# Mutational analysis of a minibinder against a DUF3293 domain-containing protein

The binder covers a patch of β-sheet on a DUF3293 domain-containing protein from a Planctomycetota bacterium, together with neighbouring loops and parts of helices. This surface offers exposed strand backbone and hydrophobic side chains, bordered by mostly acidic residues.

Target sequence: MDTPEANTEAEGSAPQEVDWVEVYQSSRYAYPAGPAWRVFALDGEEEPDLDLERSVTLITAWNPGSEERDPAWNEQANAQLAAALREAGEDFDPSWGASLPEVAPAWKEHGFAVYGWTREEARDWGRRFGQRAVVYLDPESADLVFCEEGWAVVCGLRRFPDEPREATGSEA

Starting minibinder, 73 residues: GADDIEILLRGPGGEILPPPFDKGESPSKMTPVEIYERALAYLSKYEDRMPPKAARRVRRVLERRLARARAAA

Predicted starting complex, target first:
Amino acid sequence: MDTPEANTEAEGSAPQEVDWVEVYQSSRYAYPAGPAWRVFALDGEEEPDLDLERSVTLITAWNPGSEERDPAWNEQANAQLAAALREAGEDFDPSWGASLPEVAPAWKEHGFAVYGWTREEARDWGRRFGQRAVVYLDPESADLVFCEEGWAVVCGLRRFPDEPREATGSEA
Amino acid sequence: GADDIEILLRGPGGEILPPPFDKGESPSKMTPVEIYERALAYLSKYEDRMPPKAARRVRRVLERRLARARAAA
Repeated sequence: MDTPEANTEAEGSAPQEVDWVEVYQSSRYAYPAGPAWRVFALDGEEEPDLDLERSVTLITAWNPGSEERDPAWNEQANAQLAAALREAGEDFDPSWGASLPEVAPAWKEHGFAVYGWTREEARDWGRRFGQRAVVYLDPESADLVFCEEGWAVVCGLRRFPDEPREATGSEA
Repeated sequence: GADDIEILLRGPGGEILPPPFDKGESPSKMTPVEIYERALAYLSKYEDRMPPKAARRVRRVLERRLARARAAA
């Protein structure tokens, strides 16, 4: 007798597929430009006008697979990514991603801006650290590169005002 | 080096349009010129199913990438 007991999960979790392109496009990102953060979102209609000399990849090791991890785990994961970048001789700075100002709840993730990668290199590093996607900038485009699939979506930019960076040092 | 990442298009409701490569094809075995020529053909096939500004932006980007790839070939 075929009894339709719920051996399925998902009854309480609305099983809408997450539109991950929309998630990444509904965020803002920052990389350093001298004493400032350059801040942008991917939900705009403009071409990058970032005056870049090299490509910039925004990558984090936080929350692999888009599964939330505790802060200590995320900090250790980023330390491992930074160590791997240093061992490889890569040129990088800190970066961050965050919710758009009108989004609640507010969130912020830390990561790195890595310079001079190709899109394939950016994909390979993102996949190595379990990331769904990385943001790839060059002078003509901003791409959202999906690491497992090897796909990219070409995005338009929306630029925010620059934000001040704190000087380096002992501040927390 | 060659950019072998496949370009993916989205329709006006956010749906993913069919990808440019057939089953079994690999962008890693193509030249940059081949990749961007195929990406433009794919865009041409589906652009009327995209928001018009997005389609124009993607075309502009792909045409610049193809021109650069041809100059480097």

The binder's N-terminal loop runs along target G150–V154, while its second helix presents arginines to target E45, E47, E140 and D143. All structures and binding outcomes here are computed predictions, not measurements. Each variant is made from, and compared with, the parent, meaning the best design so far. Mutations always refer to the binder.

## A2V/G14K/R57L/V58Q

R57, in helix 2, forms a salt bridge with target E45 and lies against target C155 and G156. Its neighbour V58 and the loop residues A2 and G14 only graze target V154, E120 and D19, respectively.

In the prediction, A2V/G14K/R57L/V58Q seems to diminish affinity. The variant cannot be placed reliably on the target. Losing the R57 charge is one possible cause, but the four mutations cannot be separated.

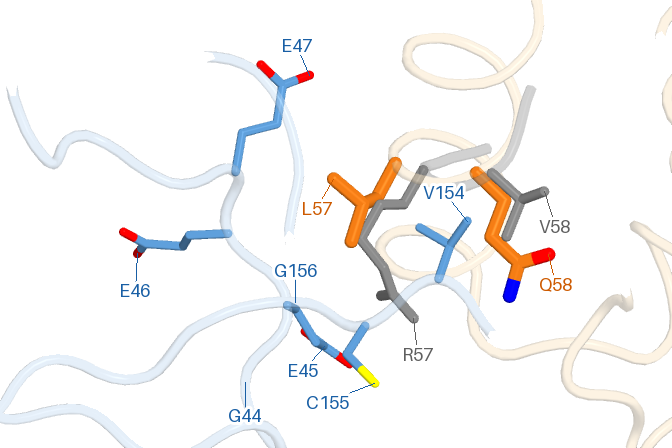
R57L and V58Q near target E45 and V154–G156, with old side chains in gray, new ones in orange and target residues in blue. Each close-up shows one of several predicted models, with close polar atoms joined by dashes; the description keeps to bonds found in a majority of the models.

## E6I

E6, in the N-terminal loop, makes main-chain hydrogen bonds with target G150 and A152.

Predicted affinity for the target after E6I is reduced. I6 keeps these bonds and adds contact with target W151, so the contacts do not explain the decline.

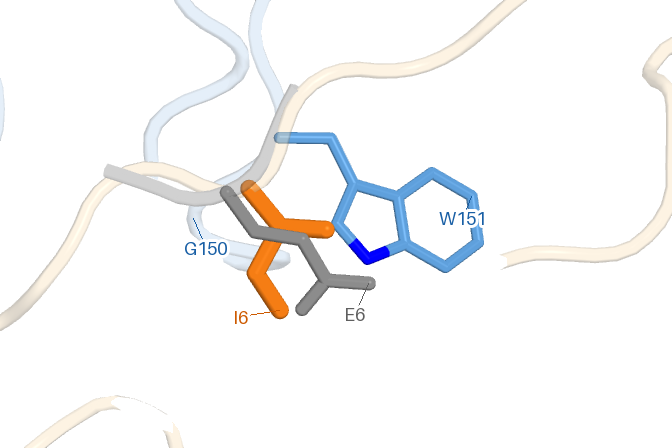
E6I beside target G150 and W151.

## L8F/V58R/R64K

Loop residue L8 rests on target W151 and V153 and pairs its backbone with target A152. In helix 2, V58 brushes target V154, and R64 forms a salt bridge with target E47.

Judged against the parent, this variant's modelled hold on the target is far looser. No dependable binding geometry emerges. Phenylalanine may crowd the strand, or R58 may bring a charge too near a hydrophobic surface.

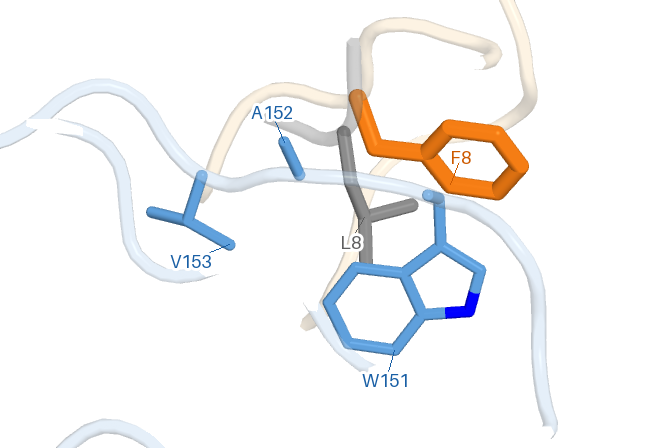
L8F beside target W151, A152 and V153.

## D3Q/I5Y/L8W/R57T

In the N-terminal loop, D3 forms a salt bridge with target R119, I5 nestles between target R119, E120, R123 and G150–A152, and L8 lies along target W151–V153. R57 pairs with target E45.

Following these mutations, the target is expected to be bound much worse than by the parent. The binder's placement is uncertain. Two bulky aromatics may not fit along the strand, and two salt-bridging charges are removed as well.

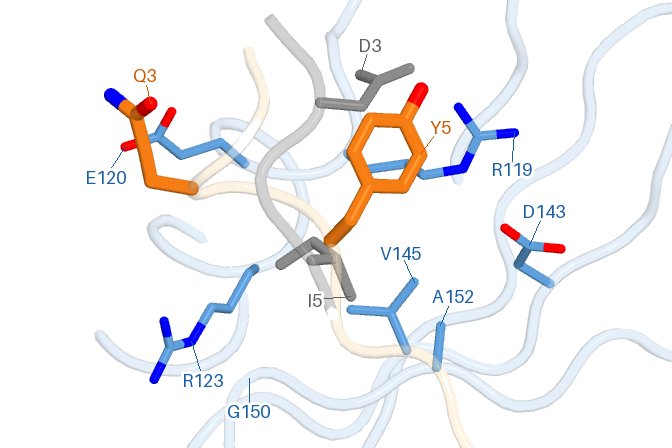
I5Y and D3Q, laid onto the parent's pose, near target R119, E120, R123 and A152.

## D3E/L8P/V58A/R64K

D3 and R64 form salt bridges with target R119 and E47, respectively. L8 hydrogen-bonds to the backbone of target A152, and V58 lies at the edge of target V154.

After D3E/L8P/V58A/R64K, the computed affinity is much lower, and the complex is too uncertain to interpret. Proline lacks an amide hydrogen and could disrupt strand pairing, although L8P is not tested alone.

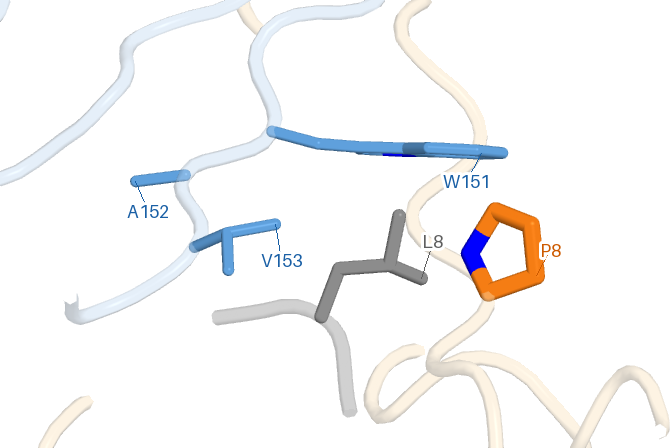
L8P, laid onto the parent's pose, beside target W151–V153.

## R65Q

R65, in helix 2, hydrogen-bonds to target S141 and forms a salt bridge with target D143, close to the like charge of target R119.

R65Q seems to diminish predicted affinity sharply. This single mutation leaves the binder without a reliable position. The pairing with target D143, which the shorter, neutral glutamine cannot reproduce, probably outweighs any repulsion from target R119.

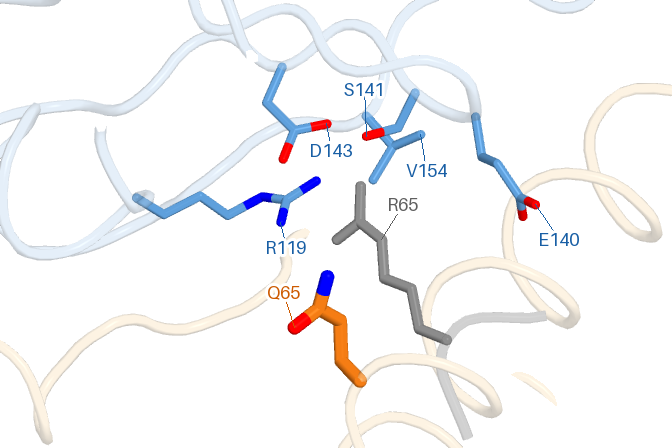
R65Q among target R119, S141 and D143.

## K53V

K53, in helix 2, leans against target E45.

Modelled affinity for the target after K53V is reduced. V53 still touches target E45, and binder R64 gains contact with target E140. Lysine may suit this acidic loop even without a salt bridge, and β-branched valine is also a poorer helix former.

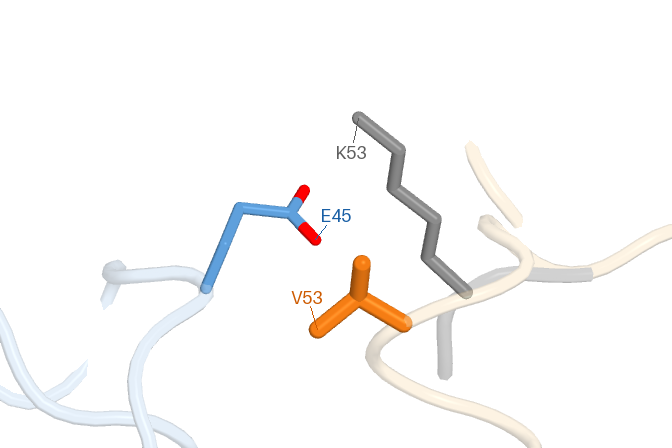
K53V next to target E45.

## E6T/P12K/P27I

E6 pairs its backbone with target G150 and A152. P12 and P27 sit in loop regions and make no lasting contact with the target.

Judged against the parent, this variant's predicted hold is firmer, and it becomes the new parent. T6 keeps the bond to target A152 but not to G150. Binder D4 gains a salt bridge with target R119, while I5 loses contact with target R123. Threonine favors extended backbones, and the more positive net charge may suit an acidic target, but no one mutation can be credited.

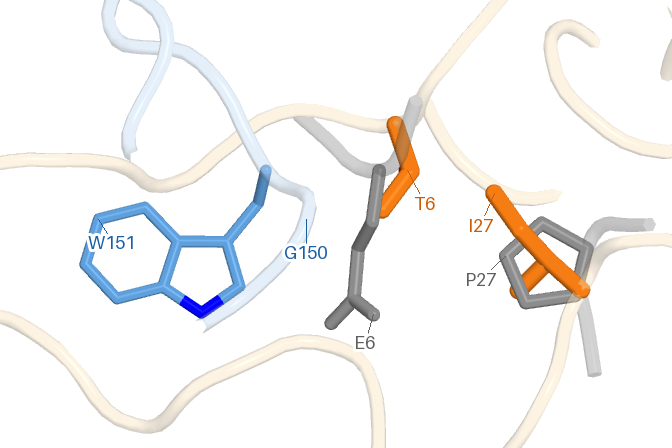
E6T and P27I, shown with target G150 and W151.

## D4W/T6W/L8P/M30P

All four positions lie in loops. D4 pairs with target R119, T6 and L8 hydrogen-bond to the backbone of target A152, and M30 has no persistent partner on the target.

Following D4W/T6W/L8P/M30P, the target is predicted to be bound far worse than by the parent. No trustworthy arrangement is found. Proline at position 8 is again a suspect, as are the two large tryptophans.

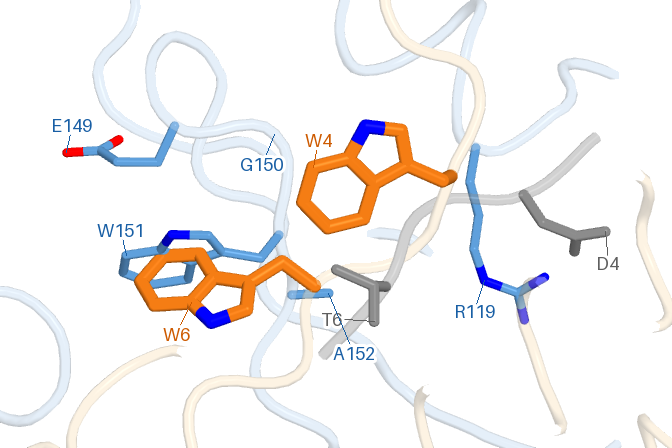
D4W and T6W, laid onto the parent's pose, near target R119 and E149–A152.

## L8Q

In this parent, L8 contacts target W151 and pairs its backbone with target A152.

After L8Q, the predicted affinity is lower. Q8 retains both interactions, but D4 loses its salt bridge with target R119, and I5 trades target V145 for R123. A polar amide probably covers the tryptophan ring less favorably than leucine does.

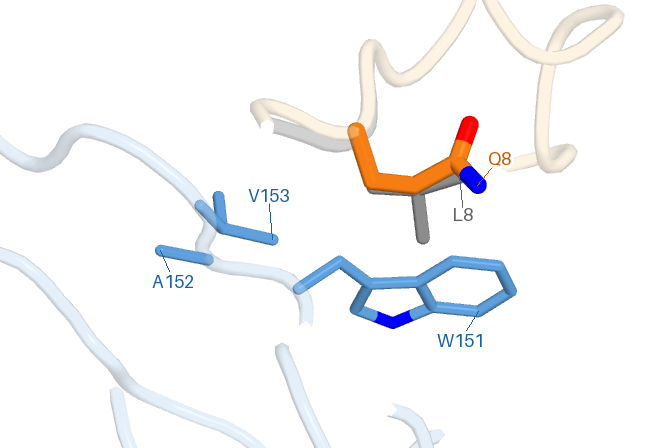
L8Q against target W151, A152 and V153.

## D3F/R10F/R64K/R68G

Loop residue D3 touches target T118, and loop residue R10 forms a salt bridge with target D19 while resting on V21. In helix 2, R64 and R68 pair with target E47 and E140, respectively.

These mutations seem to diminish modelled affinity greatly. F3 meets target R119, and F10 meets target V21 and V153. K64 keeps the bridge to target E47, but G68 makes no regular contact. The new hydrophobic contacts apparently fail to repay the salt bridges lost at binder positions 10 and 68 and, indirectly, at D4.

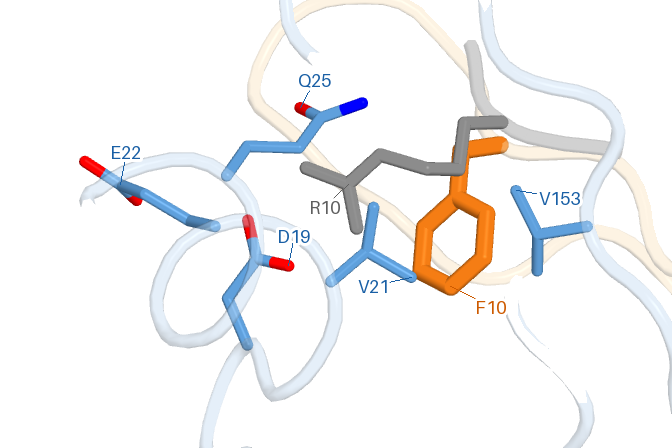
R10F near target D19, V21 and V153.

## G1P/D4V/I16S/A41E

D4 forms a salt bridge with target R119. Loop residues G1 and I16, and A41 in helix 1, do not consistently reach the target.

Computed affinity after G1P/D4V/I16S/A41E is greatly reduced. The binder shifts: V4 now lies on target W151 and A152, while I5 leaves target R119, V145 and G150 and bonds to the backbone of A152. This suggests that the loop slips out of register along the strand, though which mutation drives the slip is unclear.

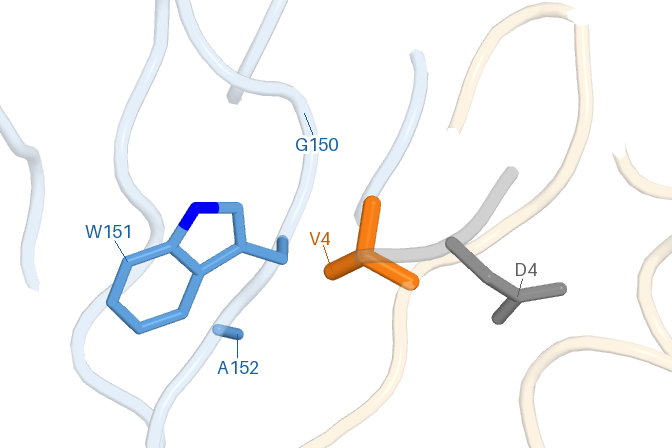
D4V near target G150–A152, with the parent laid onto the new pose.

## F21Q

Binder F21 lies in a loop and has no stable contact with the target.

Judged against the parent, the F21Q variant's expected hold is firmer, and the mutation is carried forward. Q21 does not engage the target either. T6 regains its bond to target G150, I5 exchanges target V145 for R123, and D4 leaves target R119 to sit near the like charge of E120. These mixed changes do not explain the gain, which may arise indirectly through the loop's conformation.

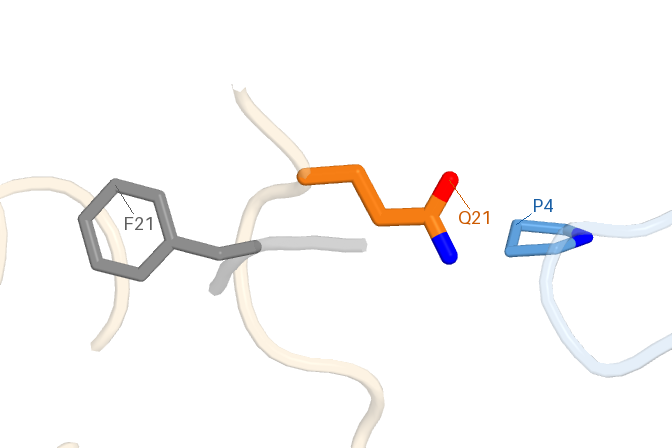
F21Q and target P4, with the parent laid onto the new pose.

## D4V/K23P/P32A/R49K

D4 now sits close to the negatively charged target E120. Loop residue K23 and helix 1 residues P32 and R49 make no sustained target contact.

Following these mutations, the target is predicted to be bound better than by the parent, and all four are kept. V4 only skims target R119 and E120. D3 gains contact with target T118 and a hydrogen bond to the R119 backbone, and I7 settles on target V154, although T6 loses its bond to target G150. Relief of charge repulsion may help. However, D4V also occurs in the much poorer G1P/D4V/I16S/A41E variant, so the accompanying mutations or the parent evidently matter.

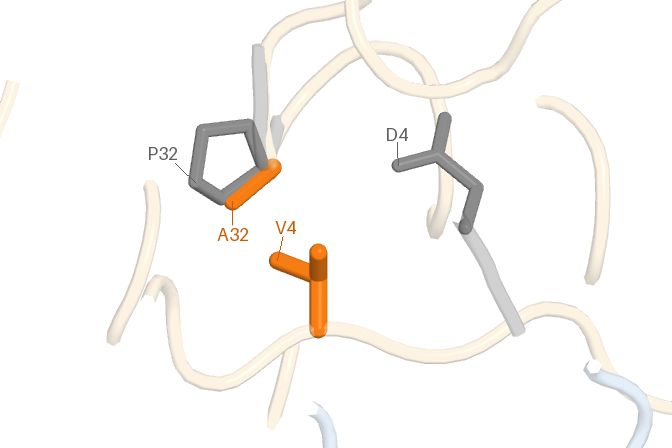
D4V and P32A, with the parent laid onto the new pose and no target residue near enough to draw.

## R65I

R65 still bonds to target S141 and D143, with target R119 nearby.

After R65I, the modelled affinity is much lower. I65 loses both polar interactions and scarcely reaches target R119, and K53 parts from target E45. Since neither glutamine nor isoleucine substitutes, the site appears to need arginine's charge and reach.

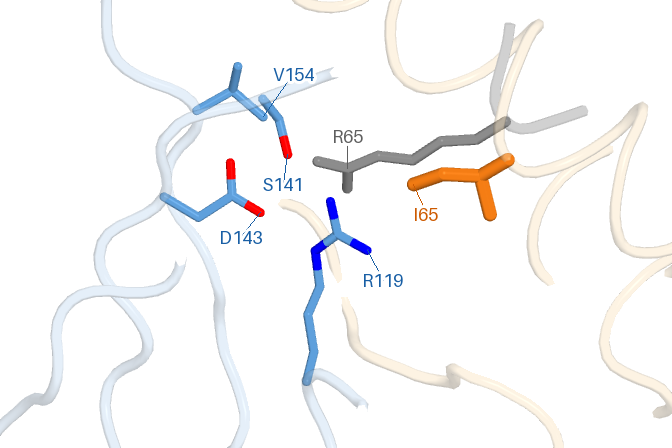
R65I among target R119, S141, D143 and V154.

## I5V/I7V/R64H/R68M

I5 fits against target R119, V145, G150 and A152, and I7 against target V154. R64 and R68 form salt bridges with target E47 and E140, respectively.

I5V/I7V/R64H/R68M seems to diminish computed affinity severely. V5 retains only target R119 and A152, and V7 makes just glancing contact. Both salt bridges disappear, as does that between R57 and target E45. Looser hydrophobic packing and lost charge pairing may both contribute.

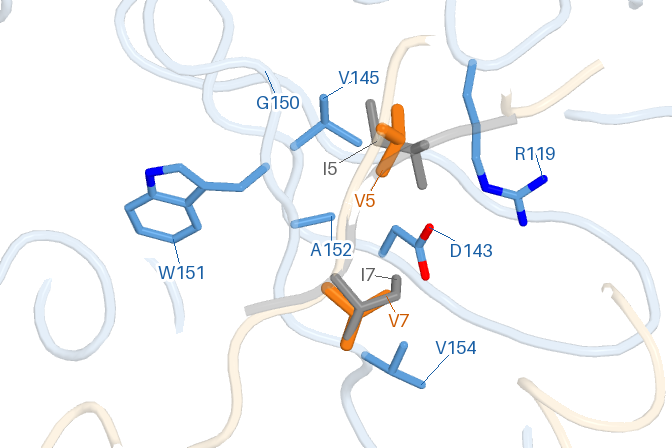
I5V and I7V near target R119, V145, A152 and V154.

## L8V/R57Y/V58S

L8 covers target W151 and V153, R57 pairs with target E45 and lies on C155 and G156, and V58 contacts target V154.

Predicted affinity after L8V/R57Y/V58S is about unchanged, and the parent is retained. V8 keeps target W151 and the backbone bond to A152 but loses V153. Y57 spreads over target E45 and V154–G156 and hydrogen-bonds to the C155 backbone, while S58 hardly meets target V154. Binder R56 takes over the salt bridge to target E45, so gains plausibly offset losses.

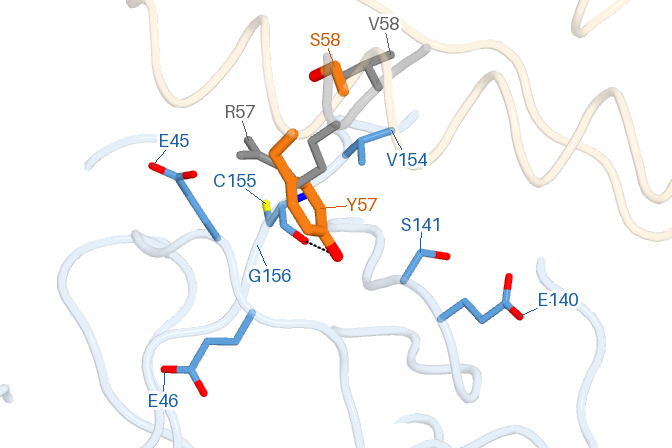
R57Y and V58S near target E45 and V154–G156.

## The resulting design: D4V/E6T/P12K/F21Q/K23P/P27I/P32A/R49K

The best design overall comes from adding E6T/P12K/P27I, F21Q and D4V/K23P/P32A/R49K in turn. It is predicted to bind far better than the starting design, and its interface is modelled with confidence.

Final sequence: GADVITILLRGKGGEILPPPQDPGESISKMTAVEIYERALAYLSKYEDKMPPKAARRVRRVLERRLARARAAA

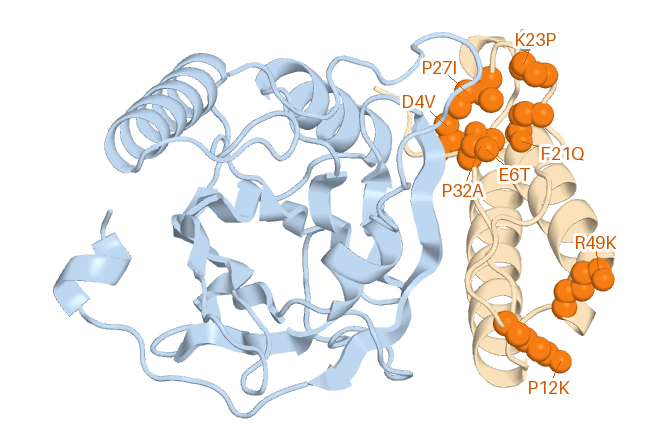
The final complex, with the target in pale blue, the binder in pale orange and side chains that differ from the start as orange spheres.

## What this target wants from a binder

The predictions favor an extended segment whose backbone pairs with target A152 through binder positions 6 and 8. Medium-sized aliphatic side chains anchor it: I5 between target R119, V145 and A152, I7 on target V154, and L8 on target W151 and V153. At position 8, glutamine is unfavorable, valine is tolerated in one combination, and aromatics or proline appear only in much poorer combinations. Position 6 is threonine in the best design, and isoleucine there is disfavored.

They also favor a positively charged helix facing the acidic border, with V58 and V61 over target V154. R65, bonded to target S141 and D143, is the clearest requirement, and lysine is preferred to valine at position 53. R57 pairs with target E45, R60 and R64 with target E47, R68 with target E140, and loop residue R10 with target D19. Removing these charges is best avoided unless another residue can compensate, as R56 appears to do alongside Y57.

Most retained mutations lie outside the direct contacts. The predictions therefore favor preserving the aliphatic anchors and the arginines while varying the residues around them.